Designing a binder for a Streptomyces HNH endonuclease motif protein

How can one small protein complement a surface that mixes charged side chains, greasy patches and an exposed strand edge? Charges need partners, nonpolar groups need a close fit, and backbone hydrogen bonds need alignment. That is the problem this Streptomyces HNH endonuclease signature motif protein poses for a 63-residue minibinder. All structures and outcomes here come from computation, not from measurement.

Target sequence: MAAKICKKDGCESPVRRNRNGVGMGYCEAHFNPALKADARVRHTSICKDSDCSAPVQRNKNGQSMGYCKEHWIIHTNAAPLRPLGSRYTTTDGYVMVKVDRRKSVGEHRVVMEQHLGRPLLKGETVHHINGVRDDNRLENLELWYSPQPSGQRVEDLLQYAVTTHRAALEALLKGVPDESEPAA

Starting binder: NDDYYYLDPDYLAEVFSDNLDASEEEIRAAYQQYKKDYHLKDSPELEEEFVQLAKFIIKLFKQ

This is the structural model for those sequences.
């Protein structure tokens, strides 16, 4: 539970919230003292790594992040996170697979991408046919397309079909009755 | 995208640069807001990774 009241002794002001609405622990009057107390973060102009003289990255408020861009990436990548390939289930039933150090992807997408031999395109989603979200056998998965934005142009839909599903489209067109040969 | 989870160290750096003495309770509250901001599905494993990365980021600022 996030603190409602500033952590400074004797202060009863409400906590400051950042641009994402997350409580900062201190009110507007006191949030800077906690930051300023760590001068290595706020006042350092060069990267903290030994033998590095590159300028530090600064956040959008101009505050030092302590490291240059390259060393920030190296150090944040060293965090002891769960290994690649780790699986877990979300509270609403989806199985997720860790595919990158900081990225997990739904197993249903991984299975479909392996089947298609390509990454999913923007607007493509994977549906569980029986509604069981951890049943990721290929026969229970179906590729869906959800146009974005709403009101997709007909030209874009046709281009998607031609470029992405040509063989399926051609098979469908071969099944269309010729108007000169009446159906039986 | 409902099918993805990301741990964004720059987001955590902005959140905790103003609160380097954040308690674990405050870090877990930040996770709840992070889920909302990025439209993430909940799981204990995601929360614990968020907590681990947050503590790691705070340590980087302090050292």
């Amino acid at each position: 539970m996030a603190a409602k009241i500033c952590k400074k002794d004797g202060c009863e002001s409400p906590v400051r919230r950042n641009r994402n609405g997350v409580g900062m622990g201190y009110c507007e009057a006191h949030f800077n003292p906690a930051l300023k107390a760590d001068a290595r973060v706020r006042h350092t102009s060069i990267c903290k790594d030994s033998d590095c003289s590159a300028p530090v990255q600064r956040n959008k408020n101009g505050q030092s992040m302590g490291y240059c861009k390259e060393h920030w990436i190296i150090h944040t990548n060293a965090a002891p996170l769960r290994p690649l390939g780790s699986r877990y289930t979300t509270t609403d039933g989806y199985v997720m697979v860790k595919v990158d150090r900081r990225k997990s992807v739904g197993e249903h997408r991984v299975v479909m991408e392996q089947h298609l031999g390509r990454p999913l395109l923007k607007g493509e989603t994977v549906h569980h046919i029986n509604g069981v979200r951890d049943d990721n056998r290929l026969e229970n998965l179906e590729l869906w397309y959800s146009p974005q934005p709403s009101g997709q142009r007909v030209e874009d839909l046709l281009q998607y079909a031609v470029t992405t599903h040509r063989a399926a489209l051609e098979a469908l067109l071969k099944g269309v009755p010729d108007e000169s040969e009446p159906a039986a | 995208n409902d099918d993805y989870y990301y741990l964004d160290p720059d987001y955590l750096a902005e959140v905790f640069s103003d609160n380097l003495d954040a308690s674990e309770e405050e870090i877990r509250a930040a996770y709840q807001q992070y889920k909302k901001d990025y439209h993430l599905k909940d799981s204990p494993e995601l929360e614990e990774e968020f907590v681990q990365l947050a503590k790691f980021i705070i340590k980087l600022f302090k050292q």

Each trial swaps binder residues in the working design, the best so far, and is judged against it.

Trial 1. Ala29, in the binder's second helix, rests against target Met1 and Ala2. Would you expect Ala29→Ser to loosen the hold?

Prediction: No, the hold is about the same, and the swap is dropped. Serine makes no lasting contact, suggesting that this touch on the target's tip matters little.

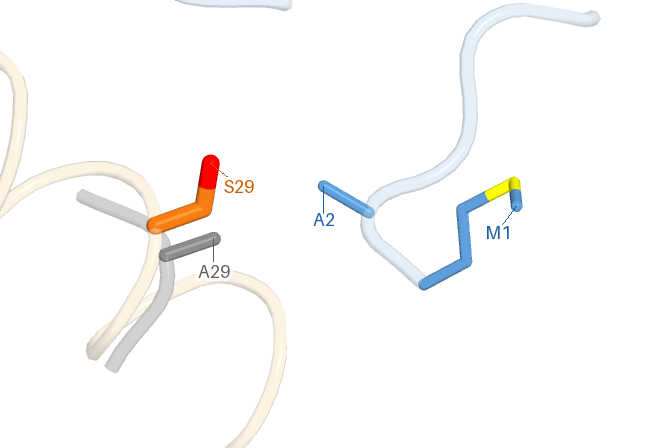
Ala29→Ser near target Met1 and Ala2, with the old side chain gray, the new one orange and target residues blue. Only one of the repeated predictions is pictured each time, with dashes for its possible hydrogen bonds; only those that persist from model to model count as bonds in the text.

Trial 2. Tyr5, in the binder's strand, pairs backbone to backbone with target Ser104. Would Tyr5→Glu strengthen the grip?

Prediction: No, binding stays roughly where it was, so tyrosine remains. Glutamate keeps the pairing, hydrogen-bonds to target Tyr88 and touches Met96. Binder Asp18 loses a salt bridge, possibly offsetting these gains.

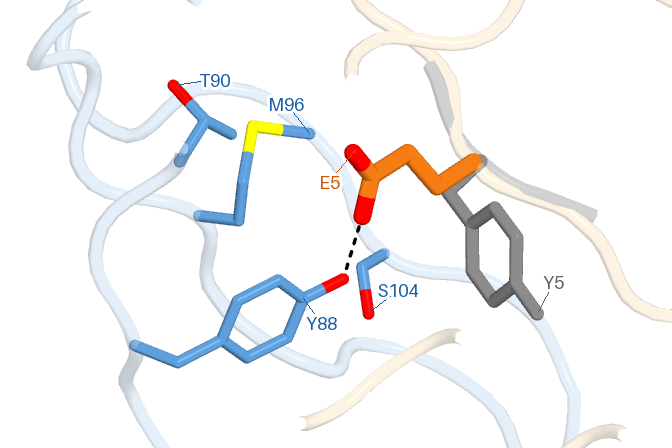
Tyr5→Glu beside target Tyr88, Met96 and Ser104.

Trial 3. The same tyrosine still pairs with target Ser104. Is Tyr5→Val harmful or helpful to the complex?

Prediction: Helpful, and valine joins the working design. The pairing persists, and binder Phe56 gains contact with target His75. All three residues tried make the backbone bond, so valine's advantage may be its branched shape, which favors strands.

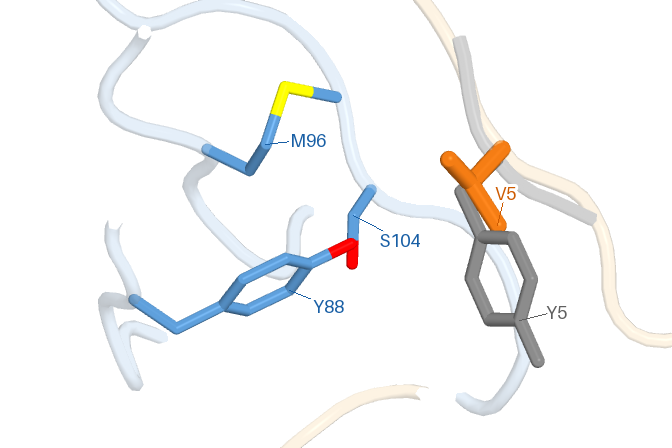
Tyr5→Val beside target Tyr88, Met96 and Ser104.

Trial 4. Leu53, in the third helix, only grazes target Ala79, Leu81 and Arg102. With Leu53→Tyr, does the binder hold on any differently?

Prediction: Not really, and leucine stays. Tyrosine lies against all three and hydrogen-bonds to the backbone of target Thr76, yet these added contacts bring no clear gain.

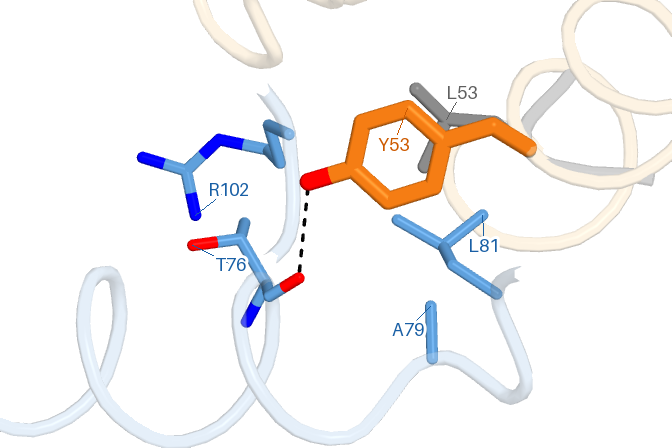
Leu53→Tyr among target Thr76, Ala79, Leu81 and Arg102.

Trial 5. Asp3, just before the strand, hydrogen-bonds to target Gly106 and His108 and forms a salt bridge with Arg109. Glu25, in the second helix, bonds to target Met1's backbone, and Ile57, in the third, contacts target Trp72. True or false: combining Asp3→His, Glu25→Arg and Ile57→Arg makes a weaker binder.

Prediction: True, far weaker, and all are discarded. No reliable bound arrangement emerges. Removing acids and adding arginines probably suits this basic surface poorly, but no single swap can be blamed.

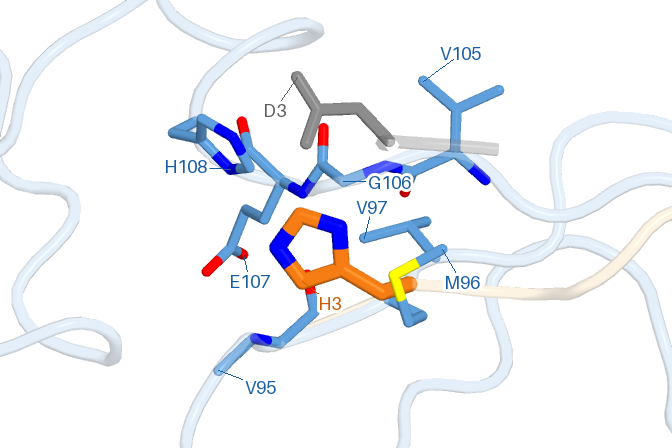
Asp3→His laid onto the earlier design's pose, near target Val105, Gly106 and His108.

Trial 6. Glu14, in the first helix, brushes target Asn18, Arg19 and Met24. In the third, Glu45 contacts target Arg82 and Tyr88, while Phe56 covers target His75 and Ala78 through Pro80. Is a colleague right that Glu14→Asp, Glu45→Asp and Phe56→His together bind more poorly?

Prediction: No, binding is comparable, and none is kept. Asp14 remains marginal, Asp45 retains only Tyr88, and His56 loses Pro80 but bonds to His75's backbone. Small gains and losses may cancel.

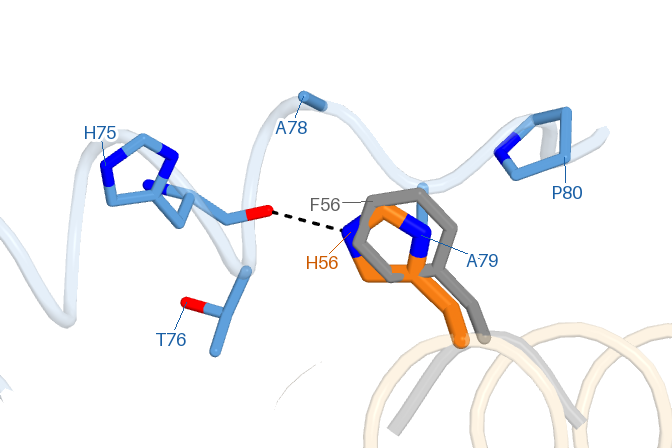
Phe56→His beside target His75, Ala78, Ala79 and Pro80.

Trial 7. Ser17, late in the first helix, scarcely reaches target Asn59 and Gln63. Would you expect Ser17→Gly to loosen the hold?

Prediction: No, the hold is essentially unchanged, and serine stays. Glycine has no persistent contact, but there was apparently little to lose.

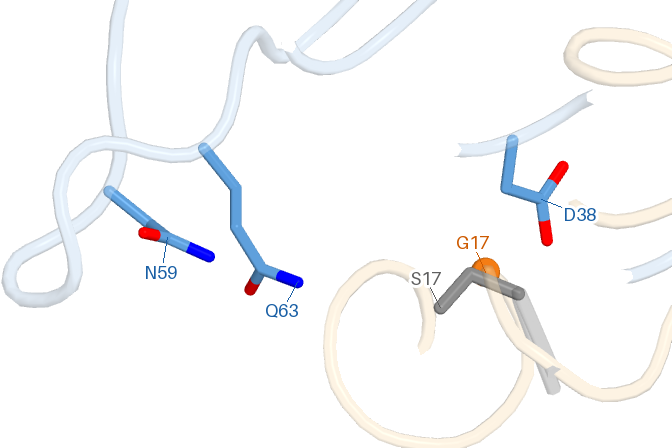
Ser17→Gly near target Asn59 and Gln63.

Trial 8. Leu20, in a loop, has no consistent partner. In the second helix, Ala29 touches target Met1 and Ala2, and Ala30 grazes target Val22. Would Leu20→Arg, Ala29→Leu and Ala30→Ile strengthen the grip?

Prediction: No, they weaken it and are rejected. Arg20 bonds to target Ser64's backbone and Ile30 meets Val22, but Leu29 loses contact, and binder Asp10 loses its bond to target Trp72. The added bulk may shift the first helix, though the swaps cannot be judged separately.

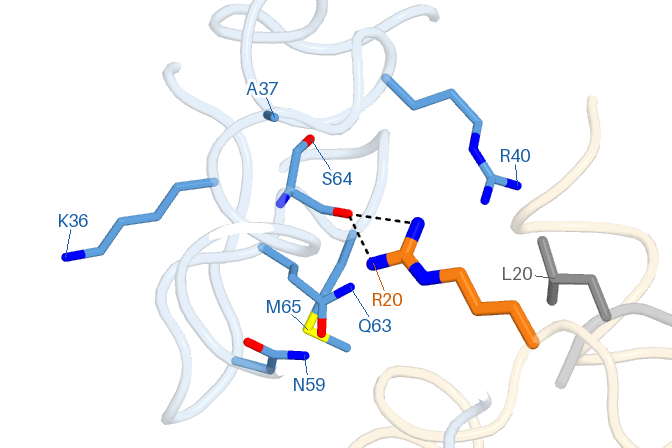
Leu20→Arg near target Asn59, Gln63 and Ser64.

Trial 9. Glu14 and Leu53 still make only the glancing contacts described above, while Phe61, late in the third helix, leans on target Met65. Is combining Glu14→Asn, Leu53→Tyr and Phe61→Met harmful or helpful?

Prediction: Helpful, and all three enter the working design. Asn14 bonds to target Lys60's backbone, Tyr53 repeats its contacts from trial 4, and flexible Met61 settles against target Trp72. Tyrosine alone was neutral, so the gain probably needs at least one of the other swaps.

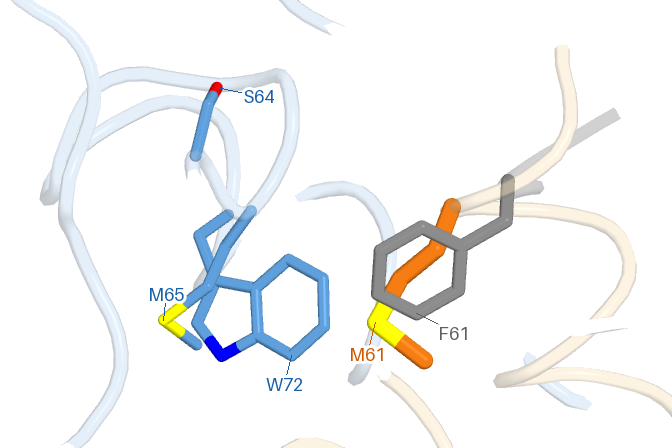
Phe61→Met beside target Met65 and Trp72.

Trial 10. Glu45 still lies against target Arg82 and Tyr88. With Glu45→Asp alone, does the binder hold on any differently?

Prediction: Not really, so glutamate stays. The shorter acid again keeps only Tyr88, suggesting that reaching Arg82 from here is optional.

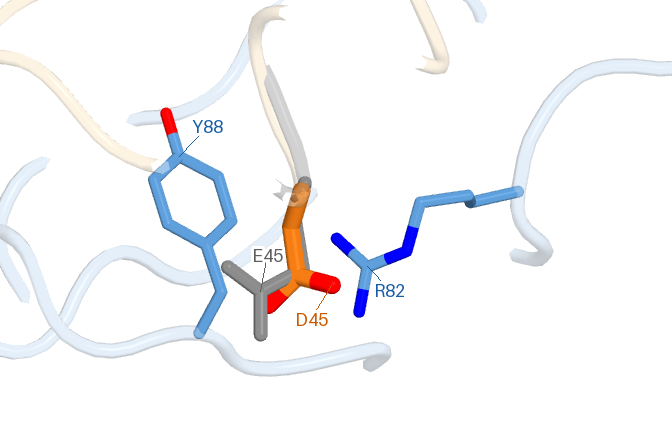
Glu45→Asp beside target Arg82 and Tyr88.

Trial 11. In the current working design, Ser17 hydrogen-bonds to target Asn59 and Gln63. True or false: Ser17→Gly now makes a weaker binder.

Prediction: False, it becomes stronger, and glycine is carried forward. Gly17 only skims those residues, but binder Ala13 gains a backbone bond to target Asn59 and contact with Met65. Removing the side chain may let the helix sit closer. Since trial 7 was neutral, the benefit seems to depend on the swaps made in trial 9.

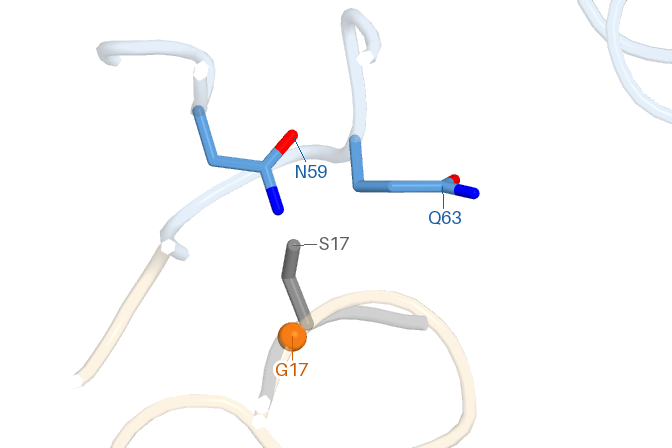
Ser17→Gly beside target Asn59 and Gln63.

Trial 12. Asp10, in the first helix, hydrogen-bonds to target Trp72. Is a colleague right that Asp10→Leu binds more poorly?

Prediction: Yes, your colleague is right, and aspartate stays. Leucine touches target Met65 but cannot accept a hydrogen bond from the tryptophan ring. Binder Asp3 and Tyr6 also lose bonds, so Asp10 may help position the neighboring strand.

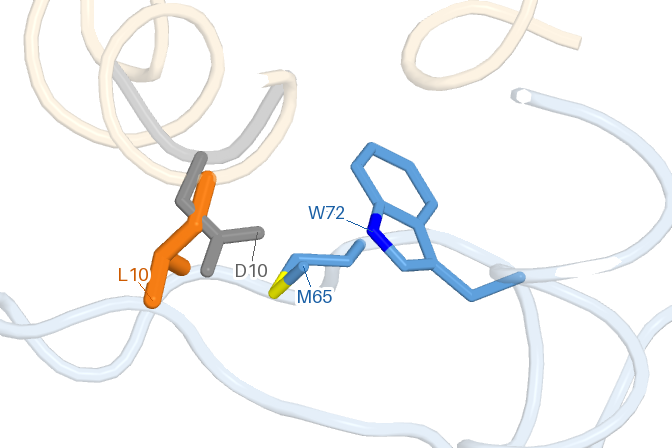
Asp10→Leu beside target Met65 and Trp72.

Trial 13. Asp18, in the loop after the first helix, contacts target Met24 and Phe31 and bonds to Asn61. Would you expect Asp18→Gly to loosen the hold?

Prediction: No, the hold is much the same, and the swap is set aside. Glycine's backbone bonds to target Gln63, perhaps compensating for the missing side chain.

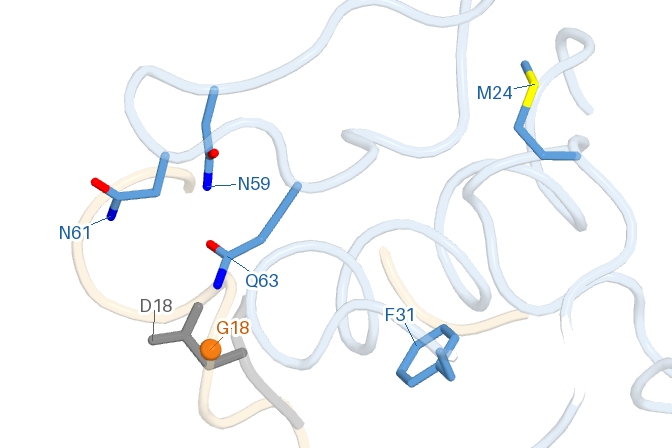
Asp18→Gly among target Met24, Phe31, Asn61 and Gln63.

Trial 14. Leu60, in the third helix, nestles among target Tyr67, Trp72, His75 and Thr76, its backbone bonding to Lys48. Would Leu60→Phe strengthen the grip?

Prediction: No, it weakens the grip, so leucine remains. Phenylalanine retains only Tyr67 and His75. Its large, flat ring probably fits this hollow less well.

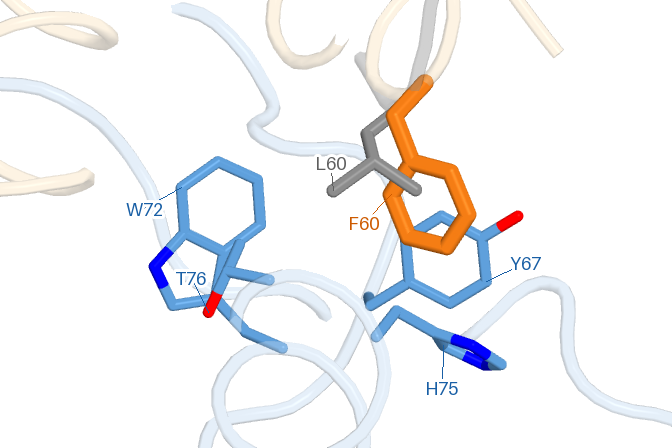
Leu60→Phe among target Tyr67, Trp72, His75 and Thr76.

Trial 15. Glu26, in the second helix, forms salt bridges with target Lys4 and Arg17, bonds to Gly23's backbone and touches Met1 and Val22. Is Glu26→Gln harmful or helpful?

Prediction: Neither; it is roughly neutral and is not adopted. Uncharged glutamine keeps none of these contacts steadily. Perhaps exposure to water makes those salt bridges worth little.

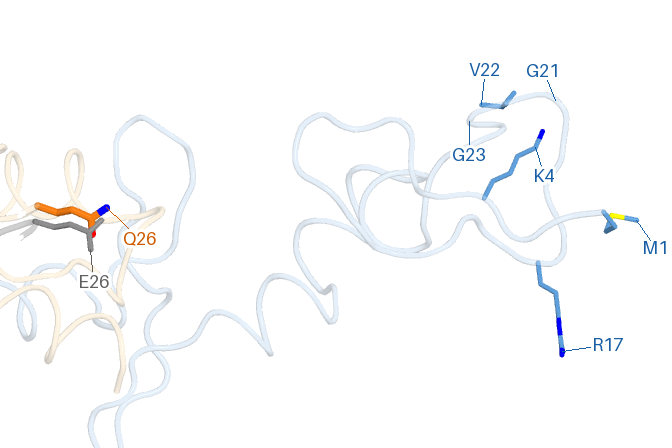
Glu26→Gln near target Lys4, Arg17, Val22 and Gly23.

Trial 16. Lys41, in the loop before the third helix, lies against target Thr90 and Asp92. With Lys41→Trp, does the binder hold on any differently?

Prediction: Yes, it loses hold badly, and lysine stays. No dependable docking is found. A bulky ring plausibly crowds this turn while removing a positive charge beside Asp92.

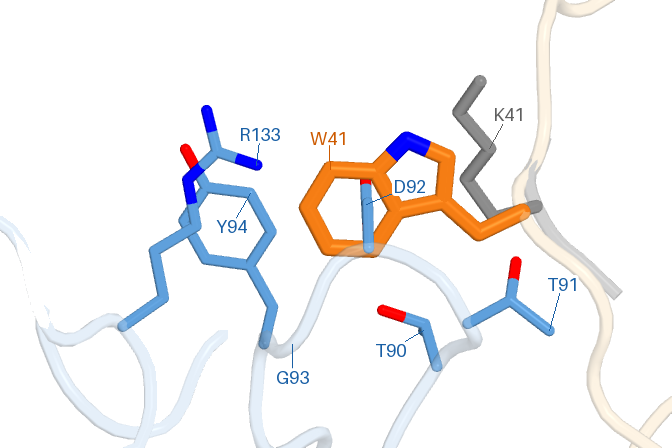
Lys41→Trp laid onto the earlier design's pose, near target Thr90, Thr91 and Asp92.

Trial 17. Glu49, in the third helix, contacts target Leu81, bonds to Arg82's backbone and forms a salt bridge with Lys98. True or false: Glu49→Arg makes a weaker binder.

Prediction: True, much weaker, and glutamate stays. The model cannot place this variant confidently. Reversing the charge likely turns attraction into repulsion beside target Lys98 and Arg82.

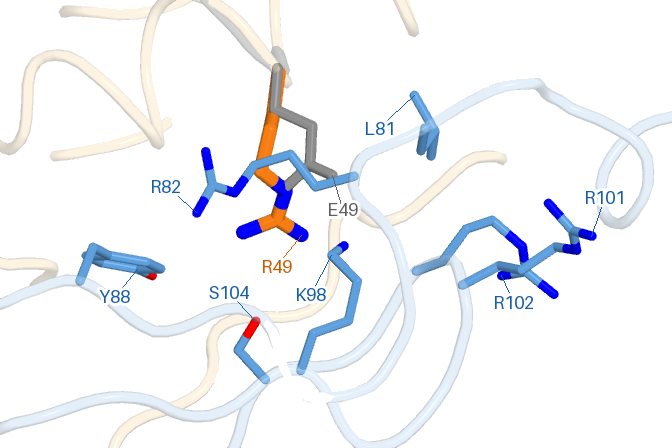
Glu49→Arg laid onto the earlier design's pose, near target Leu81, Arg82 and Lys98.

The best design overall comes from trial 11 and carries Tyr5→Val, Glu14→Asn, Ser17→Gly, Leu53→Tyr and Phe61→Met. It is predicted to bind far better than the starting design.

Final binder: NDDYVYLDPDYLANVFGDNLDASEEEIRAAYQQYKKDYHLKDSPELEEEFVQYAKFIIKLMKQ

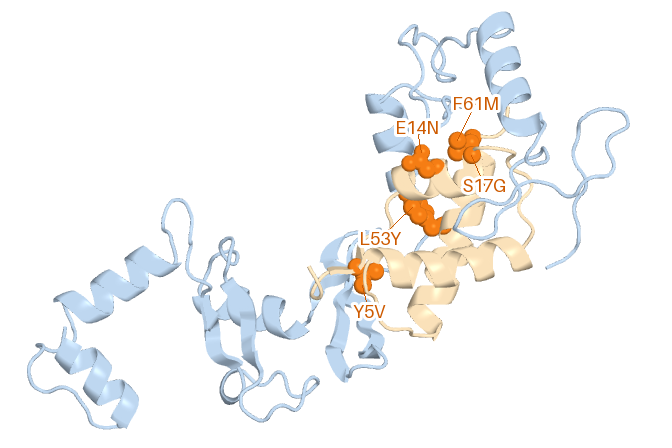
The final complex, with the target pale blue, the binder pale orange and side chains that differ from the start as orange spheres.

What does this target want? The predictions favor a binder strand paired with target Arg102 through Gly106, with valine at binder position 5. They favor an acid at 49 facing target Lys98, lysine at 41 beside target Asp92, a hydrogen-bond acceptor at 10 for target Trp72, and leucine at 60 in the adjoining hollow. Asn14, Tyr53 and Met61 are favored as a group, and Gly17 in their company. Asp3 and Ile57 look worth keeping, though neither was tested alone.

Binder positions 18, 26 and 45 tolerate the swaps tried, and 29 accepts serine. The predictions argue against positive charge at 49, larger rings at 41 and 60, and a greasy side chain at 10.